# Tuning a minibinder against a bacterial DUF2384 domain-containing protein

The target is a DUF2384 domain-containing protein from bacteria, possibly just one domain of it, and the binder is a 90-residue minibinder.

Target sequence: MAPMSRIDLVKHGVPPEALGLLAADMGITREQLYVTLGVPRATMERKVRQHRRLNQDESERVVGVARLVGQVEQMVRDSGDPDGFDAARWTASWLQRSLPALGGARPGELMDTAEGREIVSGLVAQMQSGAYA

Starting binder: MAEREYTPVDEFIDLILEKLPPEYRERWERFKAEHERPAETEEEEYERILRLFVRFLKAEGVVSPEMRASVALLRIIVRALEALAERERR

This is the structural model for those sequences.
């Protein structure tokens, strides 16, 4: 019932403080995260100052990036990879790589829409299955 | 001020603790008191509290400790909610 728990969090509104935590774990600036999310810096910084929950669209974007990081972590854990792998930092770096599967585009360019996030998630899943080339 | 003290971070923490056995609230308050440090701004304080709460959930086994250095704070939190929801279904 993961979809139910995610829906509740998104409808309720993610605390804006999660943006700083996510960016720090990914080894990027909040500004870089905002670009990946496709959200305006001024709006997000105002919400932090005013202690206002992210709206549903903003929350879906944040949760989508966090889910991708979690997907990478689970993939590595399932493969029995050793300690020391930083899934969050790897994900941040990988989102910036030009991929032939995307015609040279970077996966990070797709993260600002729900459909794009599903495409990127599918690419990660193919890496685990070994079906990708 | 009481009005400023109840923020989305506080609300989020209350949502999680409400779904845990009641003894977890006291455990959280003790954990917070033992690890909390003064913050320079109110915004930094709430970010620190949220980060500390994630550490608490990991320490209590609510969230897998093997989820290392996860930037997936919200993913960790979603996993915690899923574990609690499974308890409710049983």
């Amino acid at each position: 019932m993961a979809p139910m728990s995610r829906i509740d969090l998104v409808k309720h509104g993610v605390p804006p403080e999660a943006l700083g935590l996510l960016a720090a774990d990914m080894g990027i600036t909040r500004e870089q995260l905002y670009v990946t999310l496709g959200v305006p810096r001024a709006t997000m910084e105002r919400k932090v100052r005013q202690h206002r929950r992210l709206n549903q669209d903003e929350s879906e974007r944040v949760v989508g990036v966090a889910r991708l990081v979690g997907q990478v972590e689970q993939m590595v854990r399932d493969s029995g990879d050793p300690d020391g792998f930083d899934a969050a930092r790897w994900t941040a770096s990988w989102l910036q790589r030009s991929l032939p599967a995307l015609g040279g585009a970077r996966p990070g360019e797709l993260m600002d829409t729900a459909e794009g996030r599903e495409i990127v998630s599918g690419l990660v899943a193919q890496m685990q299955s070994g079906a990708y080339a | 001020m009481a009005e400023r003290e109840y923020t989305p971070v506080d609300e989020f923490i209350d949502l999680i603790l409400e779904k845990l056995p009641p003894e977890y609230r006291e455990r959280w308050e003790r954990f917070k008191a033992e690890h909390e440090r003064p913050a320079e701004t109110e915004e930094e304080e709430y970010e620190r509290i949220l980060r500390l709460f994630v550490r608490f959930l990991k320490a209590e086994g609510v969230v897998s400790p093997e989820m290392r250095a996860s930037v997936a704070l919200l993913r960790i939190i979603v996993r915690a909610l899923e574990a609690l929801a499974e308890r409710e279904r049983r």

The site on the target is mostly helical. It offers nonpolar side chains, including V14, P15, L21, L22, V62, V63 and A66, which a binder can shield from water. It also offers polar partners: the acids E17, D25 and E73, the arginines R30, R53 and R77, and a loop histidine, H51.

All the structures and binding outcomes described here come from computation, and none has been measured. Each round mutates the running best and is compared with it. At first that is the starting binder, which cannot be placed on the target with any confidence.

## Round 1: V71T

Should V71T be adopted, the target is predicted to be held about as tightly as before. Threonine keeps valine's branched shape but trades a methyl for a hydroxyl. Here, in binder helix 4, it only grazes the target's D25 and E73, so the new polar group seems to earn little. The starting binder stays the running best.

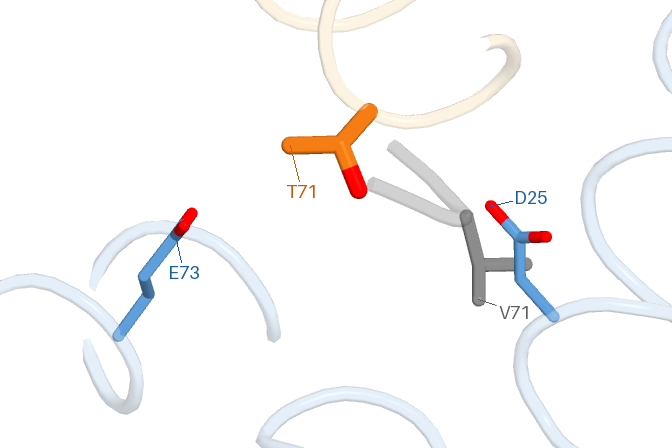
V71T near target D25 and E73, with the old binder laid onto the new pose; the old side chain is gray, the new one orange and target residues blue. Only one of the repeated predictions is pictured each time, with dashes for its possible hydrogen bonds; the text follows the consensus of the predictions, so the two can differ.

## Round 2: L50Y/L74F

L50Y/L74F makes predicted binding weaker. Two binder leucines, in helices 3 and 4, become larger and stiffer aromatic residues. Neither design settles into a reliable position on the target, so there are no contacts to explain the decline. Both leucines stay.

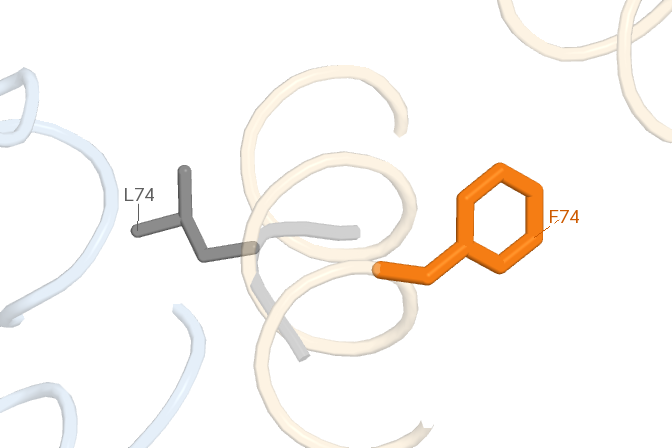
L74F, with the old binder laid onto the new pose and no target residue near enough to draw.

## Round 3: T7I/R51K/R68K

Carrying T7I/R51K/R68K, the binder is expected to bind less well than the running best. It loses a hydroxyl at loop position 7, while the lysines in helix 3 and at loop position 68 keep arginine's charge with fewer hydrogen-bond donors. The placement remains uncertain, leaving the cause unknown, and the mutations are dropped.

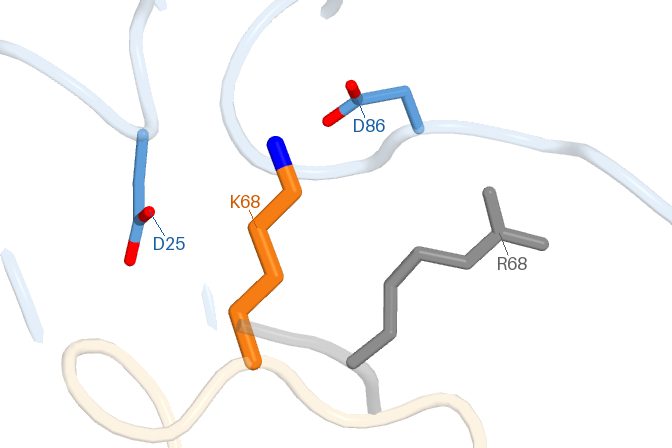
R68K with target D25 and D86, the old binder laid onto the new pose.

## Round 4: R68S/I77Y

Under R68S/I77Y, computed affinity for the target goes up sharply, and a defined interface appears. The binder's loop residue S68 rests against target D25 and hydrogen-bonds to target E73 through both backbone and side chain. In helix 4, the binder's Y77 lies against target H12 and V14 and hydrogen-bonds to the H12 backbone.

A small serine may let the loop approach closely, while tyrosine offers a ring for packing and a hydroxyl for a polar partner. The mutations arrive together, so neither can claim the gain alone. Both enter the new running best.

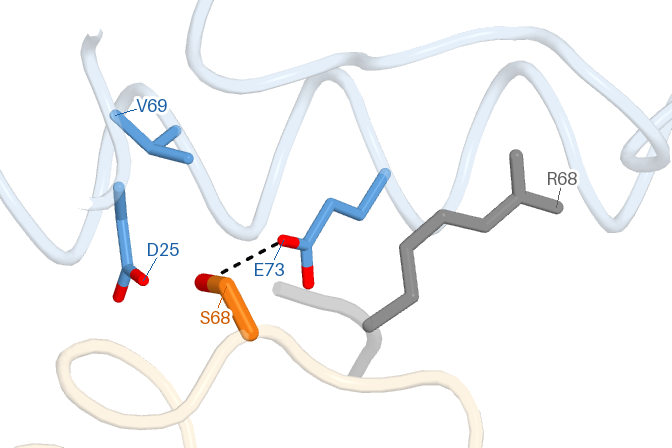
R68S with target D25, V69 and E73, the old binder laid onto the new pose.

## Round 5: E43L/R51D

In silico, the E43L/R51D variant's affinity falls far below that of the running best. Both positions lie in binder helix 3, where E43 only brushes target R30, V48 and H51, and R51 leans on target L21. After mutation, the binder no longer has a dependable placement.

Aspartate lacks arginine's long stalk for covering a leucine, and it brings negative charge toward a target helix bearing E17 and D25. That could hurt, as could losing the acid at binder position 43. Neither mutation is kept.

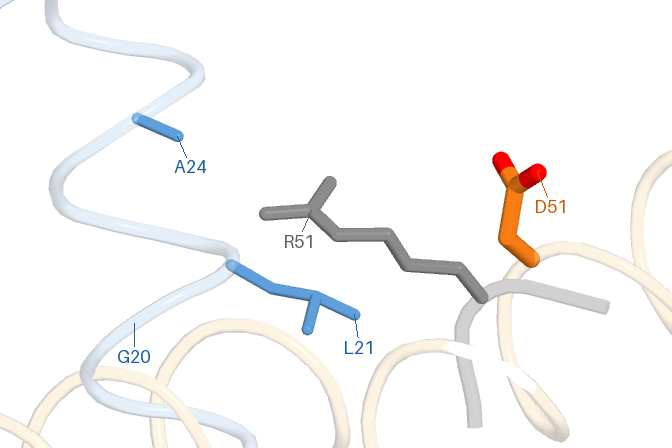
R51D with target G20, L21 and A24, the variant laid onto the earlier design's pose.

## Round 6: Y46N/S70R

Should Y46N/S70R be adopted, the target is expected to be held much more weakly. In the running best, helix 3's Y46 covers target E17 and H51. Helix 4's S70 nestles against target L21 and L22, with backbone and side-chain hydrogen bonds to target D25.

The variant cannot be placed reliably. Arginine is probably too large for the serine's niche, and asparagine offers less packing surface than tyrosine, but their effects cannot be separated. Both are discarded.

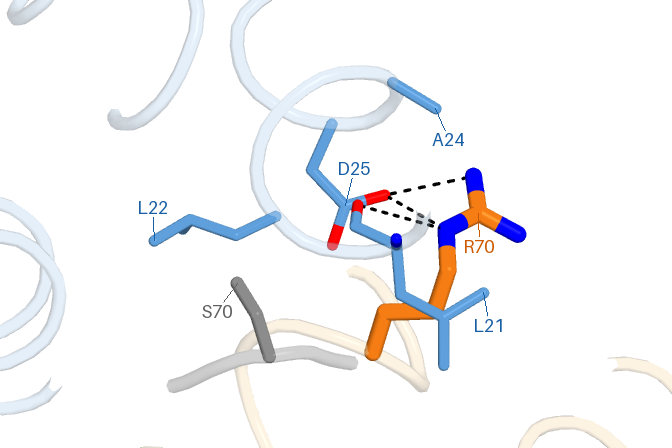
S70R with target L21, L22, A24 and D25.

## Round 7: F12W/S68G/L74D

F12W/S68G/L74D makes modelled binding much weaker. In binder helix 1, W12 keeps phenylalanine's contact with target P15 and adds target L9. The binder's G68 loses the hydrogen bonds to target E73. In helix 4, L74 sits on target V14 and A66, whereas D74 merely skims target R6 and V63.

The binder shifts: its S70 leaves target L21, and its Y77 gives up the bond to target H12 and meets target S5 and L9. Burying a charge on a nonpolar patch is costly, so L74D is a likely culprit, though it is not tested alone. The running best stands.

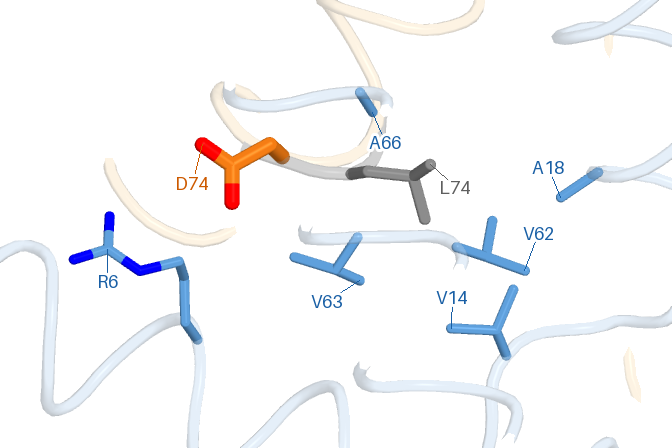
L74D with target R6, V14, A18, V62, V63 and A66.

## Round 8: L15M/R51Y/L73A

Carrying L15M/R51Y/L73A, the binder is greatly impaired in predicted binding relative to the running best. Its M15, in helix 1, still meets target H12, and its Y51 still meets target L21. In helix 4, A73 loses leucine's faint touch on that same L21.

Elsewhere, binder E47 comes away from target L21, and binder Y77 loses its bond to the target's H12 backbone while gaining contact with L9. Poorer coverage of target L21 or the lost positive charge may matter, but the contacts do not fully explain so large a drop. None is kept.

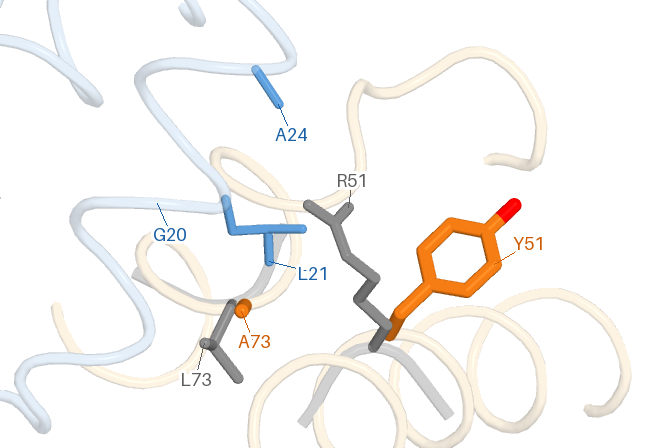
R51Y and L73A with target G20, L21 and A24.

## Round 9: Y46L

Under Y46L, predicted affinity goes up. The binder's L46 lies against target E17 and H51 just as the tyrosine does, so this contact needs neither a ring nor a hydroxyl. Farther off, binder Y77 gains a hydrogen bond to the backbone of target G13. The smaller side chain may let the whole binder seat better. Y46L joins the running best.

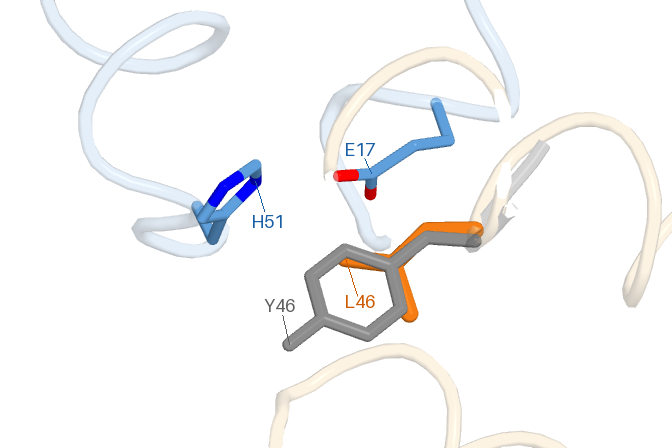
Y46L with target E17 and H51.

## Round 10: E43V

In silico, the E43V variant's affinity declines steeply relative to the running best. In that design, binder E43 forms a salt bridge with target R30 and rests on target V48. Valine preserves the nonpolar contact but cannot pair with arginine.

The binder shifts, taking its R51 off target L21 and its S68 off target D25. This suggests that a charge pair with target R30 helps hold the binder in register. The variant is set aside.

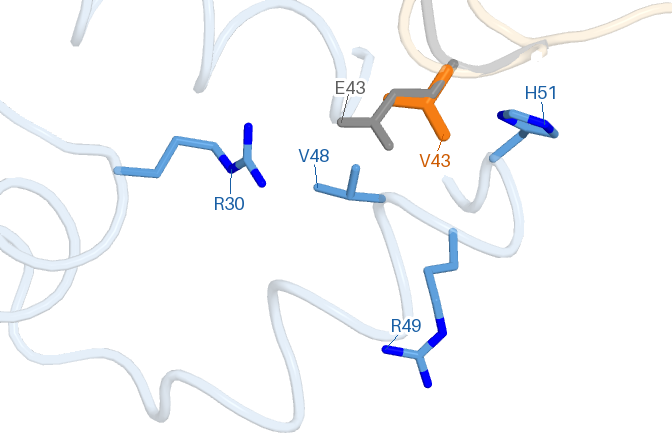
E43V with target R30, V48, R49 and H51.

## Round 11: E43V/A69D/L81R

Should E43V/A69D/L81R be adopted, the target is predicted to be held more tightly. Binder V43 again keeps target V48 and gives up the salt bridge, but now binder E47 pairs with target R30 instead. In helix 4, D69 loses alanine's backbone hydrogen bond to target D25, while R81 reaches target V10 from a position where leucine has no lasting contact.

The binder's T7 and P8 also gain contacts with target H51 and P16 respectively, although its S68 leaves target D25 and its Y77 loses the bond to target G13. The replacement salt bridge plausibly explains why valine is now tolerated. A69D, L81R or both evidently change what E43V costs, a reminder that mutations need not add up independently. All three pass into the running best.

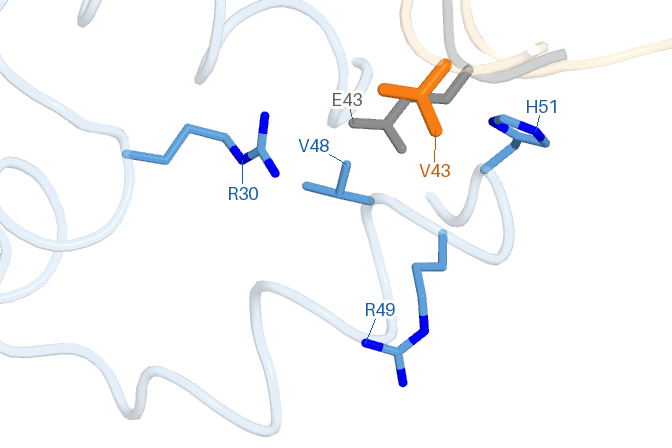
E43V in the triple variant, with target R30, V48, R49 and H51.

## Round 12: S68G

S68G makes essentially no difference to computed binding. Glycine removes the binder's side-chain hydrogen bond to target E73, but the backbone bond survives and binder V71 gains contact with that glutamate. The hydroxyl therefore looks dispensable here, which also casts suspicion on the other mutations in round 7. The running best keeps S68.

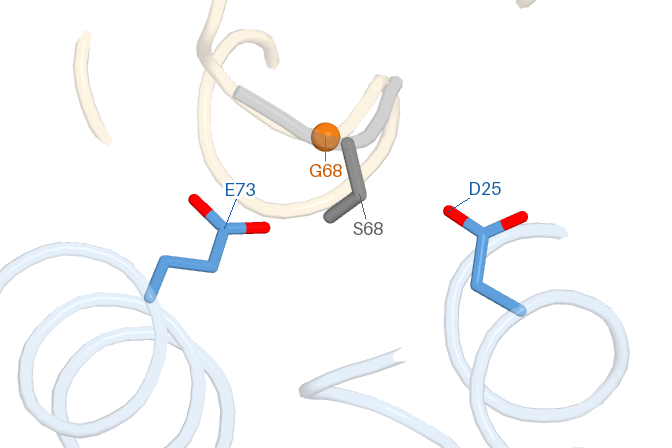
S68G with target D25 and E73.

## Round 13: E42D

Carrying E42D, the binder is modelled as binding more weakly than the running best. Its E42, in helix 3, both hydrogen-bonds to target H51 and lies against it, whereas D42 hardly reaches the ring. The charge is unchanged and the side chain is one methylene shorter, so reach is probably what matters. E42 stays.

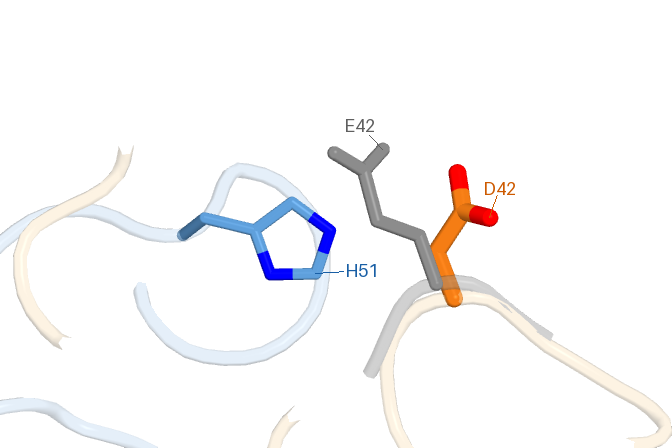
E42D with target H51.

## Round 14: V71F/Y77D

Under V71F/Y77D, expected affinity goes down sharply. Binder V71 sits on target V69 and G70, while the bulkier F71 meets target R67 and G70. Binder Y77 spans target G13, V14 and V63, but D77 abandons them for a glancing contact with target S5.

The binder moves, its S70 losing its packing against target L21 and D25 and its L74 trading target V14 for V63. As in round 7, an aspartate replaces a residue covering target V14, which suggests that this patch rejects an acid. The phenylalanine may contribute too, and both are dropped.

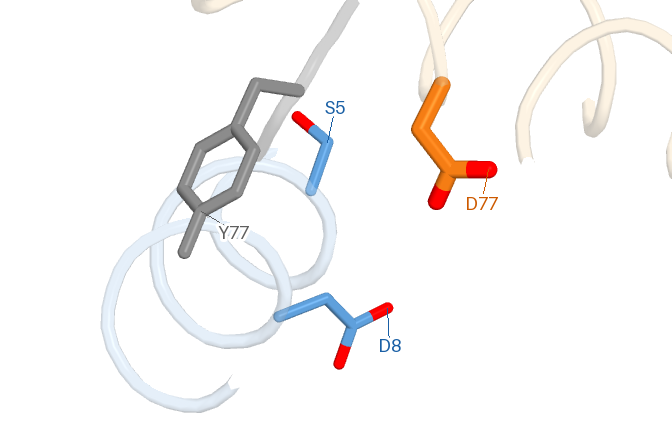
Y77D with target S5 and D8, the old binder laid onto the new pose.

## Round 15: V71E/E88M

In silico, the V71E/E88M variant's affinity declines relative to the running best. Binder E71 keeps target G70, loses target V69 and puts a negative charge close to target E73. Nearby, binder S68 loses a hydrogen bond to that E73, and binder S70 no longer rests on target D25.

Farther along helix 4, M88 reaches target R6 and I7 where glutamate makes no steady contact, and binder L74 picks up target V63. Repulsion between the acids may outweigh these additions. Neither mutation is carried forward.

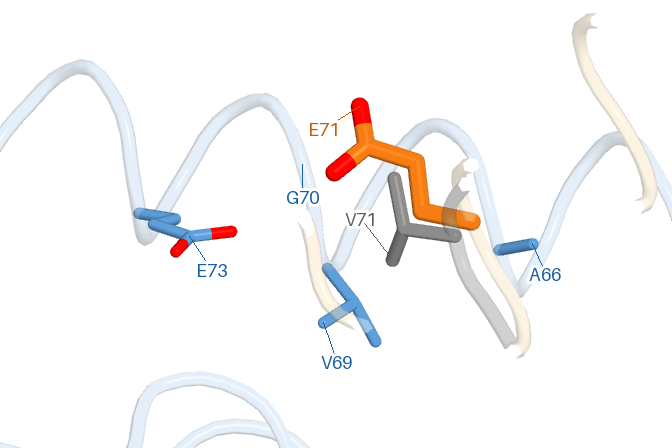
V71E with target A66, V69, G70 and E73.

## Round 16: V9Y/E88V

Should V9Y/E88V be adopted, the target is predicted to be held far more weakly. Binder position 9, in helix 1, touches target E17 as either valine or tyrosine, and position 88 has no consistent target contact before or after.

The losses are indirect: binder P8 leaves target P15 and P16, and binder E42 loses its hydrogen bond to target H51. The large tyrosine may wedge this region apart, although valine at 88 could also weaken helix 4, since it favors helices less than glutamate does. The running best is retained.

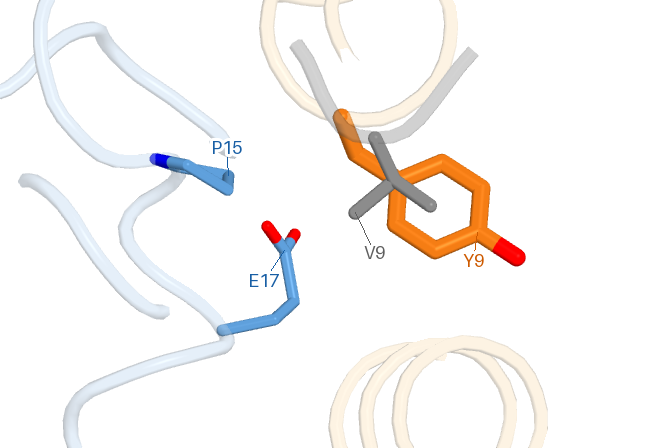
V9Y with target P15 and E17.

## Round 17: E42T

E42T makes predicted binding weaker. Threonine can form hydrogen bonds, but at binder position 42 it only brushes target H51, losing glutamate's bond and packing. Binder R87 also comes close to the like-charged target R6. Aspartate and threonine differ in charge yet lose the same contact, supporting the inference that this position needs length. E42 is kept.

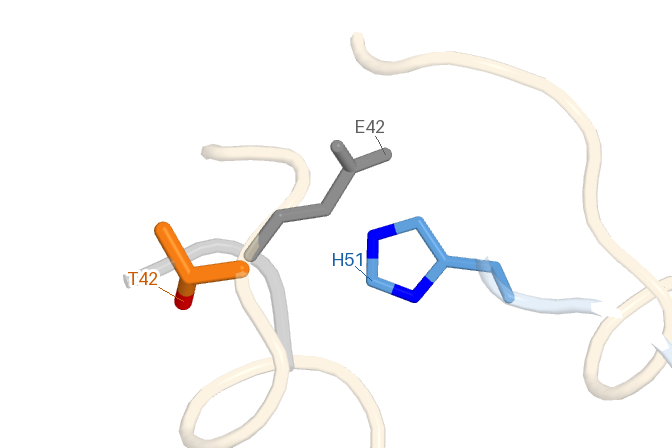
E42T with target H51.

## The best design

The best design overall is that of round 11, which carries E43V/Y46L/R68S/A69D/I77Y/L81R. It is predicted to bind far better than the starting binder, and its interface is modelled with confidence.

Final binder: MAEREYTPVDEFIDLILEKLPPEYRERWERFKAEHERPAETEVEELERILRLFVRFLKAEGVVSPEMSDSVALLRIYVRAREALAERERR

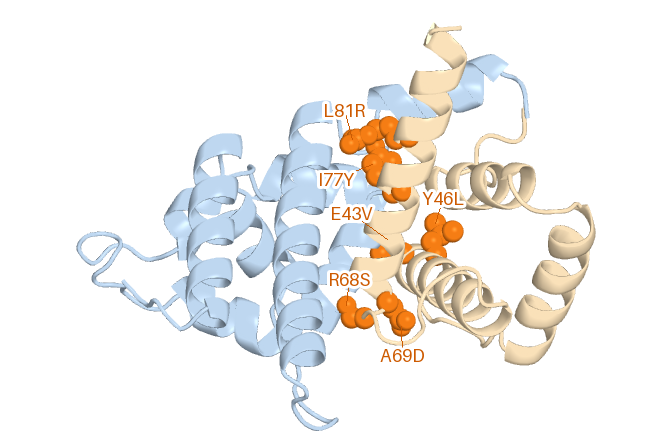
The whole final complex, with the target pale blue, the binder pale orange and side chains that differ from the start as orange spheres.

## What this target wants from a binder

The predictions favor nonpolar and aromatic cover for the target's V14, V62, V63 and A66, supplied by binder L74, Y77 and V78. Variants with aspartate at 74 or 77 fare much worse, though always alongside other mutations.

Around the start of binder helix 4, they favor small residues that let the backbone hydrogen-bond to the target's acids: serine or glycine at 68 for target E73, and serine at 70 for target D25. Valine suits binder position 71. Bulk at 70 or 71 and an acid at 71 look best avoided.

Along binder helix 3, they favor a full-length glutamate at 42 for target H51, leucine over tyrosine at 46, and arginine at 51, which in the final design covers target L21 and pairs with target D25. Target R30 appears to need an acidic partner, whether binder E43 or E47, so avoid leaving it unpaired.

In binder helix 1, they favor keeping P8 close against target P15 and P16, probably helped by a compact residue at 9, while binder F12 also covers P15 and binder E11 pairs with target R53.